# Designing a minibinder for 4-hydroxybenzoyl-CoA thioesterase

This site on 4-hydroxybenzoyl-CoA thioesterase mixes a hydrophobic patch with positively charged side chains and a loop that offers backbone hydrogen bonds. A binder has to cover the greasy surface while finding partners for the polar groups, which lose contact with water as the proteins meet.

Target sequence: MRSNEHVERAVICPVPLRWGDMDPYGHVNNVEVIRVLEEARIAAFGVPVGTGEQVVPARIPLFSVLPEGTQALIAEHRVKYLRPLEYRNVPVEVRVWVVSAKAATLVLGFEILDAHDCAACVRAQTQLAFFIPESRTVLRLTREQRELLEPHTAPSPF

Starting binder, 79 residues: GRQEYTKDDGDIRIRVTIESFEDRAGRLAYEVTVEVQDIDPDEEGEFVIVYQSQFASREALDADLAKISQAFGMDLSFN

Folding the sequences together gives this model.
């Protein structure tokens, strides 16, 4: 039996799909899933300072409280395709949660849901690290920042 | 050539790799890679690349190594 602990802890981020995201077989191209995960991450955590305009508050506003110039670097994506993701001309809902928050790395969990029946189509995990290029420093998440993440922490989707 | 430095800094480990290579025109070039790893008593994390840059001259390399050395309290040099 698969655990649903992440359902209570995740934030739900709607992400619009594009007509052009479909492949020739009529489903969202597997490559475009990475773009959807990126949009969901930014919707959940906000735009990093200086990289865009945050008009609506983020759900878990971590990136907006990091020092200016901080880059969130992707170390790894792991993606499992459970069933084809259908284009239904409405945003898909993406569950976003925290798998682990350590000193140097943050691991996020994702589920992309079918817009019709809400079943998971994709499960994914993304590992991030934070770096400030100008000063050549590794950013460590503070205790306060890790506390912001704790309500949204749940096991890996794998 | 290739040189590698590591330093533990509390709950993270920093690894800096410095390499030289010949570019497509046969000229000597350099690459610096900085990686970070979580130190966890129960399970060590994998190294993650947080910075990587290439330089066409020794002068540019040495300047970058000086910045990295200052940032992490390391004493980096390349032979």

All structures and binding effects here are computed estimates that experiments would have to confirm.

The binder presents a sheet and a helix. Its strands and loops meet the target's Lys102 to Thr105 loop, Phe131, Val138 and Arg140, while its helix lies against the target's Arg136. Below, residues numbered 72 or lower belong to the binder, and higher numbers to the target. Each design applies two swaps to the incumbent, the best design so far, and is compared with it.

## The helix and the sheet

What happens when I68L and F72L place two leucines in the starting binder's helix?

Result: Predicted binding is improved, and this design becomes the incumbent. Leu68 rests against the target's Arg136, as isoleucine does. Phe72 packs against Arg136, Thr137 and Val138, whereas Leu72 only grazes Arg136 and Val138. Lighter contact does not itself explain a gain, though leucine may fit more easily and generally suits a helix.

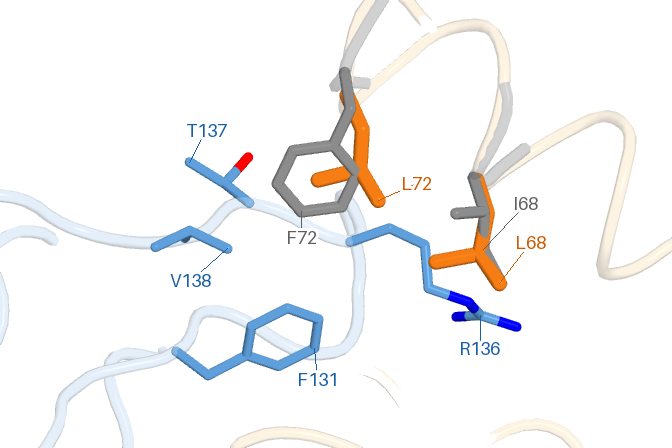
F72L and I68L beside Phe131, Arg136, Thr137 and Val138, with old side chains gray, new ones orange and target residues blue. These views use one predicted model apiece and draw its polar contacts as dashes; some don't hold up in repeat predictions, and the text doesn't count them.

How does the design fare with D11P in a loop and D38E in strand 3?

Result: The predicted effect is negative. Pro11 gives up the salt bridge to the target's Arg140. Glu38 keeps aspartate's hydrogen bonds to the Ala103 to Thr105 stretch, but Ile12 loses its packing on Ala103 and Ala104, and Asp40 its salt bridge to Lys102. The longer acid may hold that target loop differently.

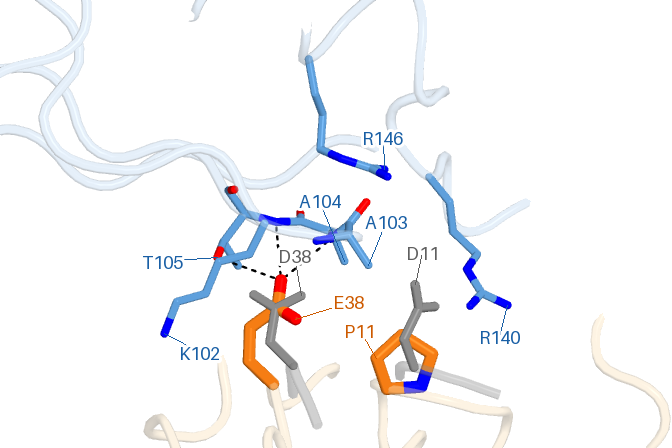
D38E and D11P with the target's Lys102 to Thr105 loop and Arg140.

What follows from Y51E in strand 4 and D64I in the helix?

Result: Predicted binding is greatly reduced. Tyr51 packs on the target's Phe131 and Arg136 and hydrogen-bonds to the arginine. Glu51 still touches Phe131 and gains a salt bridge to Arg136, while Ile64 trades its own for plain packing. Moving the acid apparently fails to make up for losing the ring, Asp64 or both.

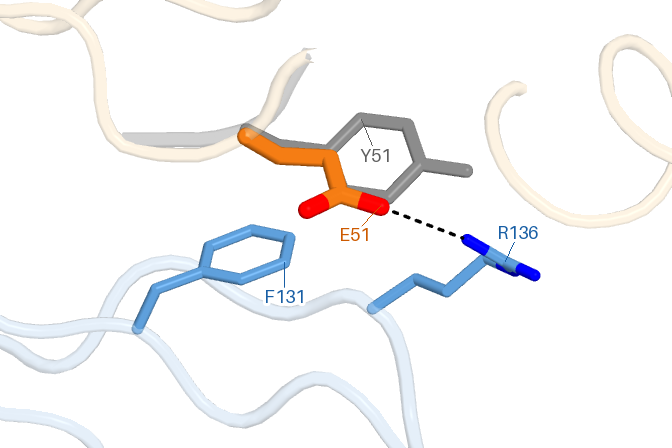
Y51E beside the target's Phe131 and Arg136.

What do D38G in strand 3 and L68I in the helix do?

Result: The pair is expected to reduce affinity sharply. No reliable binding arrangement emerges, so new contacts cannot be described. Glycine has no side chain to replace Asp38's hydrogen bonds to the target loop. That is the likelier cause, since the starting binder docks with Ile68.

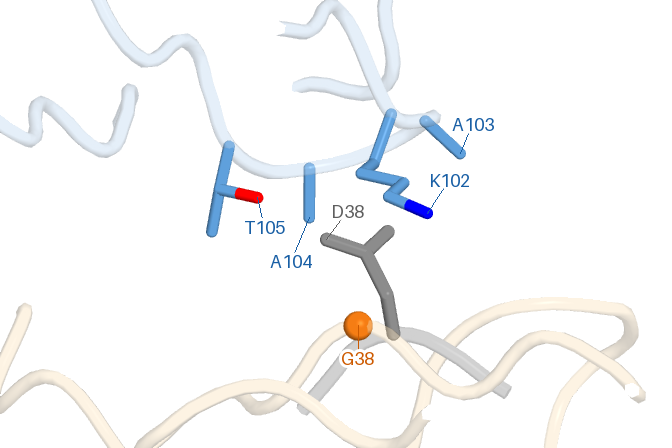
D38G with the target's Lys102, Ala103, Ala104 and Thr105.

What is the effect of E43K in a loop with I49V in strand 4?

Result: Predicted binding is essentially unchanged, and the incumbent stays. Before and after, position 43 only brushes the target's Lys102, and position 49 its Leu73. Even a charge reversal seems to matter little at this fringe.

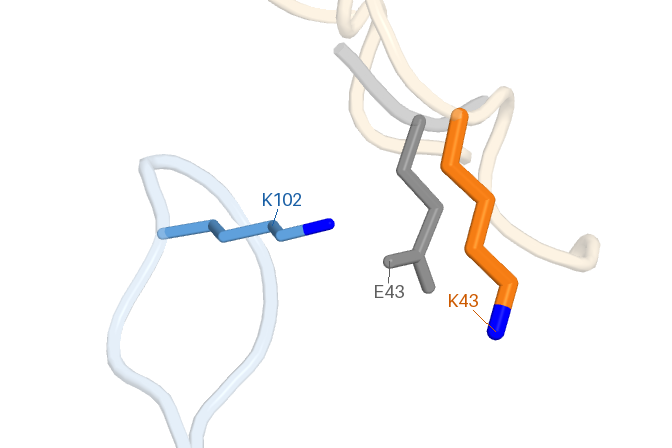
E43K near the target's Lys102.

How does the helix respond to L68R and A71W?

Result: The predicted effect is strongly negative, and the model cannot place the binder with confidence. In the incumbent, Leu68 and Ala71 both lie against the target's Arg136. An arginine could repel that residue and a tryptophan could crowd it, but their shares cannot be separated.

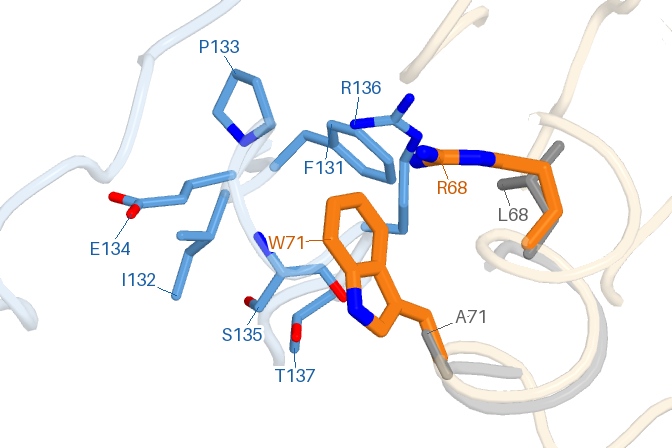
A71W and L68R laid onto the earlier design's pose, beside the target's Phe131 to Thr137 stretch.

## Around the target's Arg136

What comes of Y51W in strand 4 together with A71G in the helix?

Result: These swaps are expected to enhance affinity, and both enter the new incumbent. Trp51 packs on the target's Phe131 and Arg136 without tyrosine's hydrogen bond. Its broad ring suits both an aromatic neighbor and a cation. Where Ala71 presses on Arg136, Gly71 just skims Ser135 to Thr137. Ile14 now reaches Val138, while Val50 leaves Leu73, suggesting that the binder settles differently.

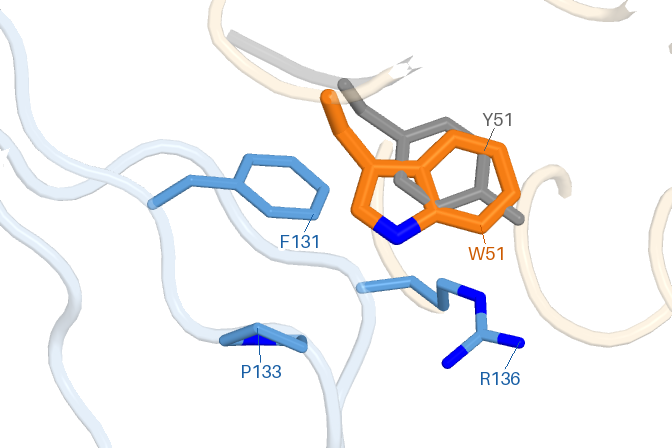
Y51W with the target's Phe131, Pro133 and Arg136.

What if T33I in strand 3 accompanies G71A in the helix?

Result: Predicted binding is reduced. Neither residue at 33 makes steady contact with the target. Ala71 packs on Arg136 again, and Ile14 loses Val138. This hints that even a methyl group at 71 hinders the fit, although T33I could act through the binder's fold.

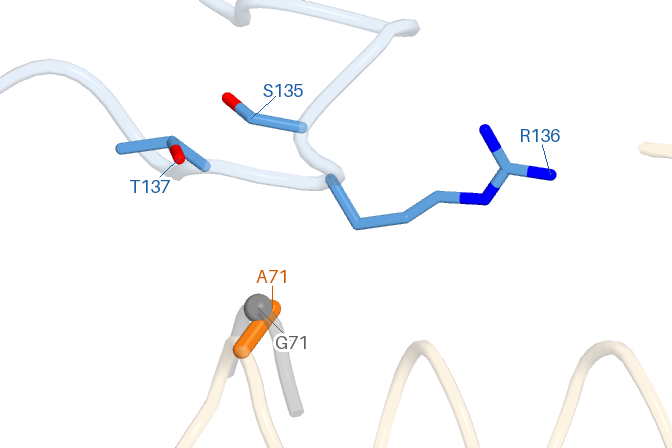
G71A beside the target's Ser135, Arg136 and Thr137.

How do the helix swaps D64A and G71S compare with the incumbent?

Result: The predicted effect is negative. Ser71 packs on the target's Arg136 and hydrogen-bonds to its backbone, and Lys67 gains a bond to the backbone of Glu134. Ala64, however, cannot form the salt bridge to Arg136. The new bonds apparently do not repay the lost charge pair or the added bulk at 71.

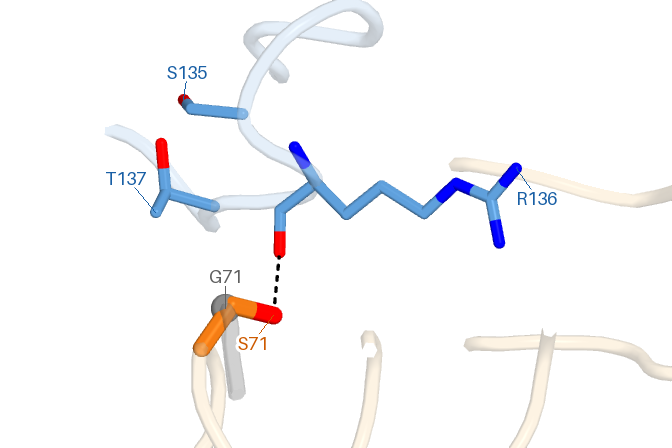
G71S beside the target's Ser135, Arg136 and Thr137.

What happens with D64E and L72F, both in the helix?

Result: This design is expected to reduce affinity substantially. Glu64 retains the salt bridge to the target's Arg136. Phe72 turns leucine's glancing contacts with Phe131 and Arg136 to Val138 into full packing, but Ile14 loses Val138. The ring may prop the surfaces apart, though the longer acid may also fit poorly.

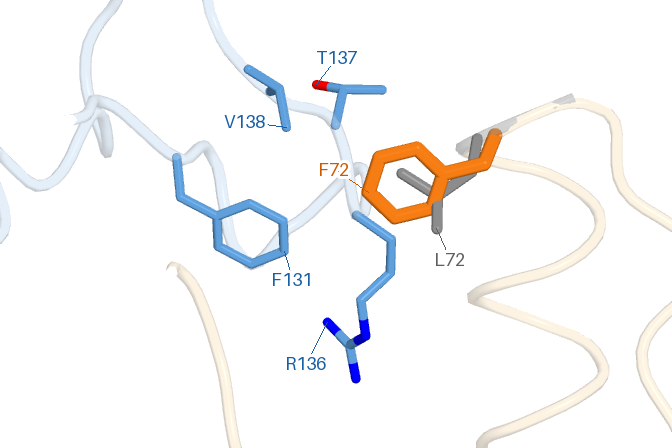
L72F with the target's Phe131, Arg136, Thr137 and Val138.

## The binder's acids and the target's Lys102 and Arg140

What is the outcome of D38N in strand 3 with K67D in the helix?

Result: Predicted binding is reduced. Asn38 keeps most of aspartate's hydrogen bonds but loses the one to the target's Thr105 backbone, and Asp40 parts from Lys102. Asp67 removes a positive charge near Arg136 without forming a salt bridge, and Trp51 gains Pro133. A neutral amide plausibly serves the loop less well, because backbone NH groups favor a carboxylate.

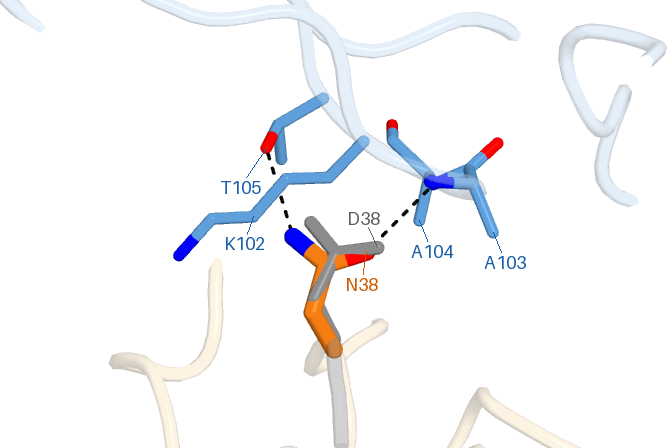
D38N with the target's Lys102 to Thr105 loop.

How does the design do with D11E in a loop and D64F in the helix?

Result: A strongly negative effect is predicted. Glu11 keeps the salt bridge to the target's Arg140 and adds packing on Ala103, but Asp9 loses its backbone hydrogen bond to Arg140. Phe64 replaces the Arg136 salt bridge with packing, and Trp51 touches Pro133. The extra nonpolar contact seems a poor trade for those polar links.

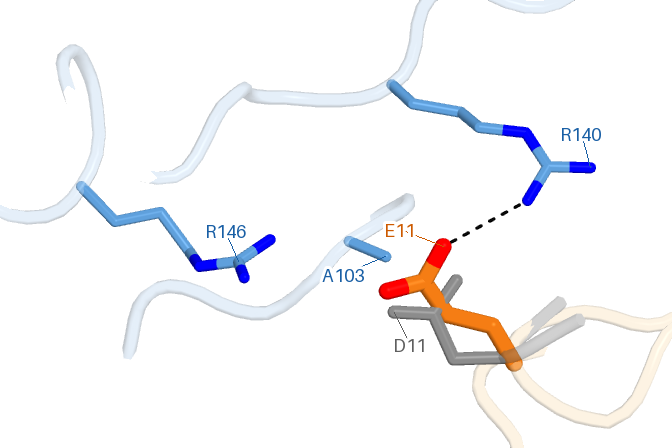
D11E with the target's Ala103, Arg140 and Arg146.

What do V36A and D38S, both in strand 3, bring about?

Result: Predicted binding is markedly reduced. Val36 packs on the target's Ala104 and Val138, whereas Ala36 scarcely reaches Val138. Ser38 touches Lys102 but makes none of aspartate's hydrogen bonds. Glu43 gains a salt bridge to Lys102, which apparently cannot offset the lost packing and bonds.

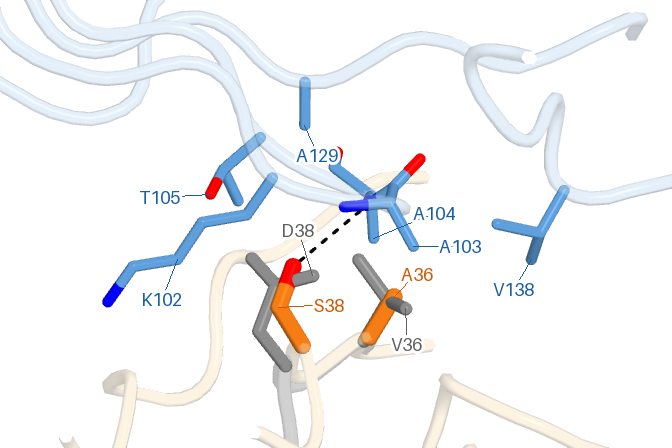
D38S and V36A with the target's Lys102 to Thr105 loop and Val138.

What follows when I12Y in strand 2 and D40Y in a loop add two tyrosines?

Result: The swaps are expected to reduce affinity. Tyr12 keeps isoleucine's contacts with the target's Ala103, Ala104 and Arg140 and adds Val138, but Asp9 loses its backbone bond to Arg140. Tyr40 lies against Lys102 in place of a salt bridge. Added aromatic surface again seems not to repay lost polar pairing.

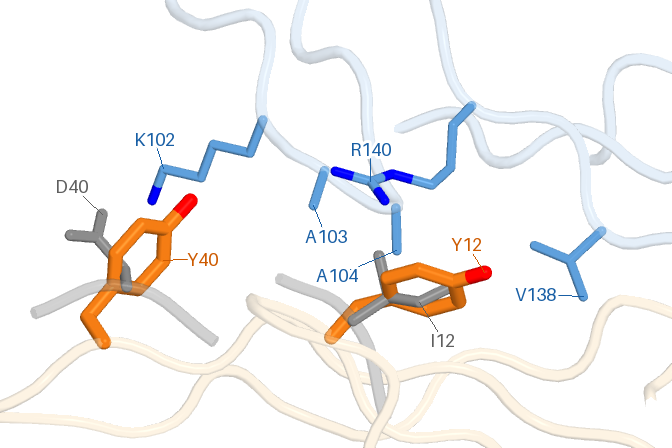
I12Y and D40Y with the target's Lys102, Ala103, Ala104, Val138 and Arg140.

## Strand 4 and the helix face

How do V48S in strand 4 and L72M in the helix fare?

Result: The predicted effect is negative. Ser48 exchanges valine's packing on the target's Ala75 and Ala129 for a hydrogen bond to Gln127, and Glu46 comes near the like-charged Glu76. Met72 touches the target lightly, much as leucine does. Uncovering the two alanines is a plausible cost.

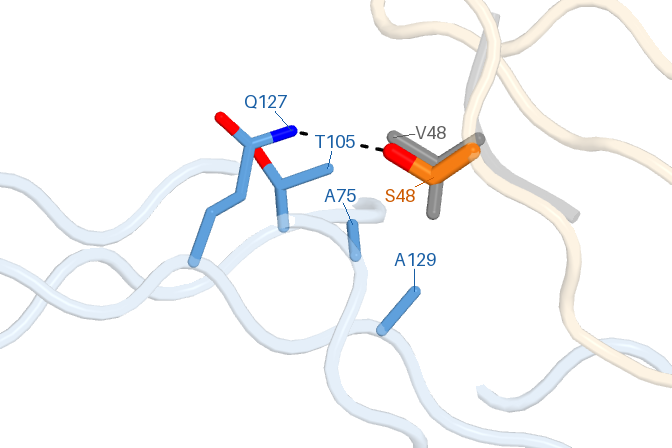
V48S with the target's Ala75, Thr105, Gln127 and Ala129.

What happens when the helix takes K67E and L72Y?

Result: Predicted binding is sharply reduced. Glu67 turns a like-charge encounter with the target's Arg136 into a salt bridge. Tyr72 packs on Arg136 to Val138 and hydrogen-bonds to the Arg136 backbone, while Val50 gains Leu73 and Val138. These contacts look favorable and do not explain the outcome, although the other design that introduces a ring at 72 also does badly.

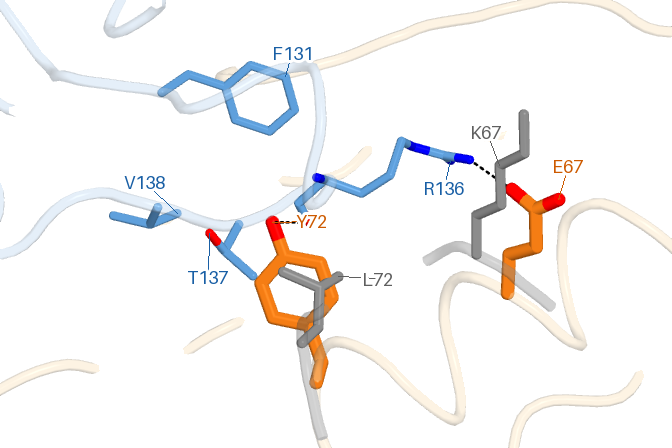
L72Y and K67E with the target's Phe131, Arg136, Thr137 and Val138.

What is the effect of the helix swaps D64L and K67R?

Result: A large reduction in affinity is expected. Leu64 packs on the target's Arg136 but cannot pair with its charge. Arg67 keeps a positive charge nearby and loses lysine's packing. Without Asp64, the repulsion is probably less well balanced.

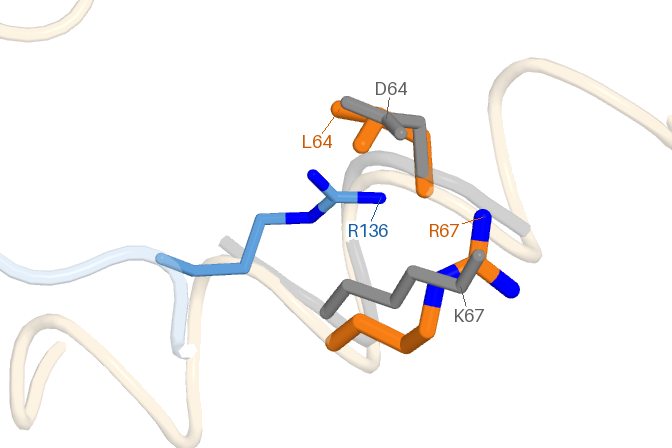
K67R and D64L around the target's Arg136.

What comes of V50Y in strand 4 with G71L in the helix?

Result: The predicted effect is strongly negative. Val50 touches only the target's Phe131, while Tyr50 also reaches Leu73, Ala129 and Val138 and hydrogen-bonds to the Ala104 backbone. Leu71 presses on Arg136. Meanwhile Ile12 loses Ala103 and Ala104, and Ile14 loses Val138, suggesting that the added bulk lifts strand 2 away.

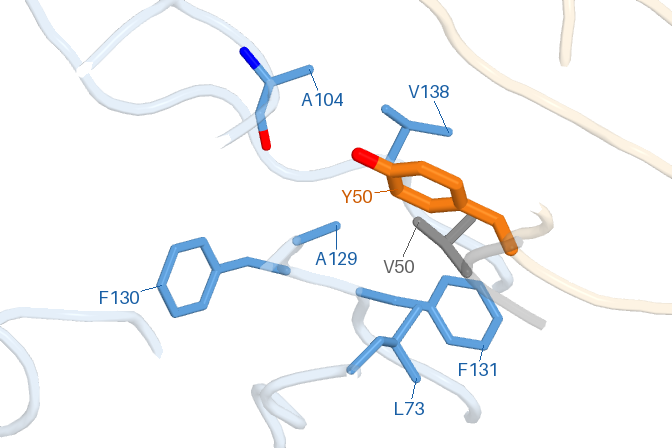
V50Y with the target's Leu73, Ala104, Ala129, Phe131 and Val138.

How does the design fare with V48F in strand 4 and G71Q in the helix?

Result: Predicted binding is greatly reduced. Phe48 adds the target's Thr105 to valine's contacts, and Gln71 packs on Ser135 and Arg136, hydrogen-bonding to the latter. Despite further packing gains nearby, Glu46 approaches Glu76, and Ile12 and Ile14 lose the same contacts as in the previous design. Both designs enlarge position 71, making it a reasonable suspect.

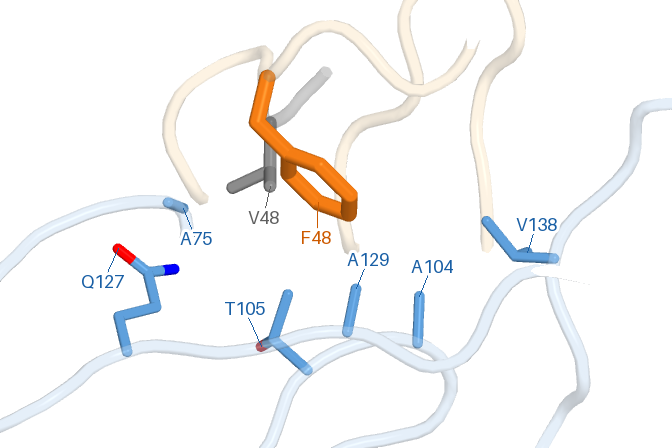
V48F with the target's Ala75, Thr105, Gln127 and Ala129.

## What this target wants

The best design carries Y51W, I68L, A71G and F72L. Its predicted binding is greatly improved over the start, and its interface is modelled with confidence.

Final binder: GRQEYTKDDGDIRIRVTIESFEDRAGRLAYEVTVEVQDIDPDEEGEFVIVWQSQFASREALDADLAKLSQGLGMDLSFN

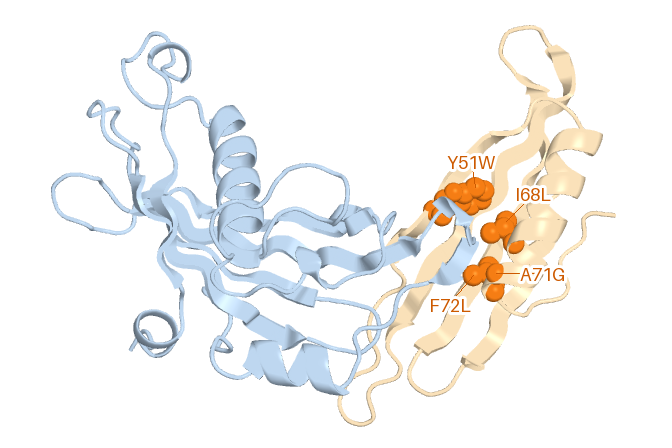
The whole final complex, with the target pale blue, the binder pale orange and side chains that differ from the start as orange spheres.

Because the swaps come in pairs, the advice for any one position is an inference. The predictions favor well-placed acids on the binder: Asp38 hydrogen-bonded to the target's Ala103 to Thr105 stretch, Asp40 paired with Lys102, Asp9 and Asp11 with Arg140, and Asp64 with Arg136. Every design that replaces Asp38 or Asp64 does worse, even with glutamate.

Across the sheet, they favor compact hydrophobic side chains, with Ile12, Ile14 and Val36 covering the target's Ala103, Ala104 and Val138, and Val48 and Val50 covering Ala75, Ala129 and Phe131. The place for a large ring is 51, where tryptophan lies against Phe131 and Arg136. On the helix, they favor leucine at 68 and 72 and glycine at 71.

The predictions argue against a side chain at 71, an aromatic ring at 72, and trading salt bridges for nonpolar contact. They also warn against local gains that cost strand 2 its packing, since several designs with new contacts are expected to bind less well.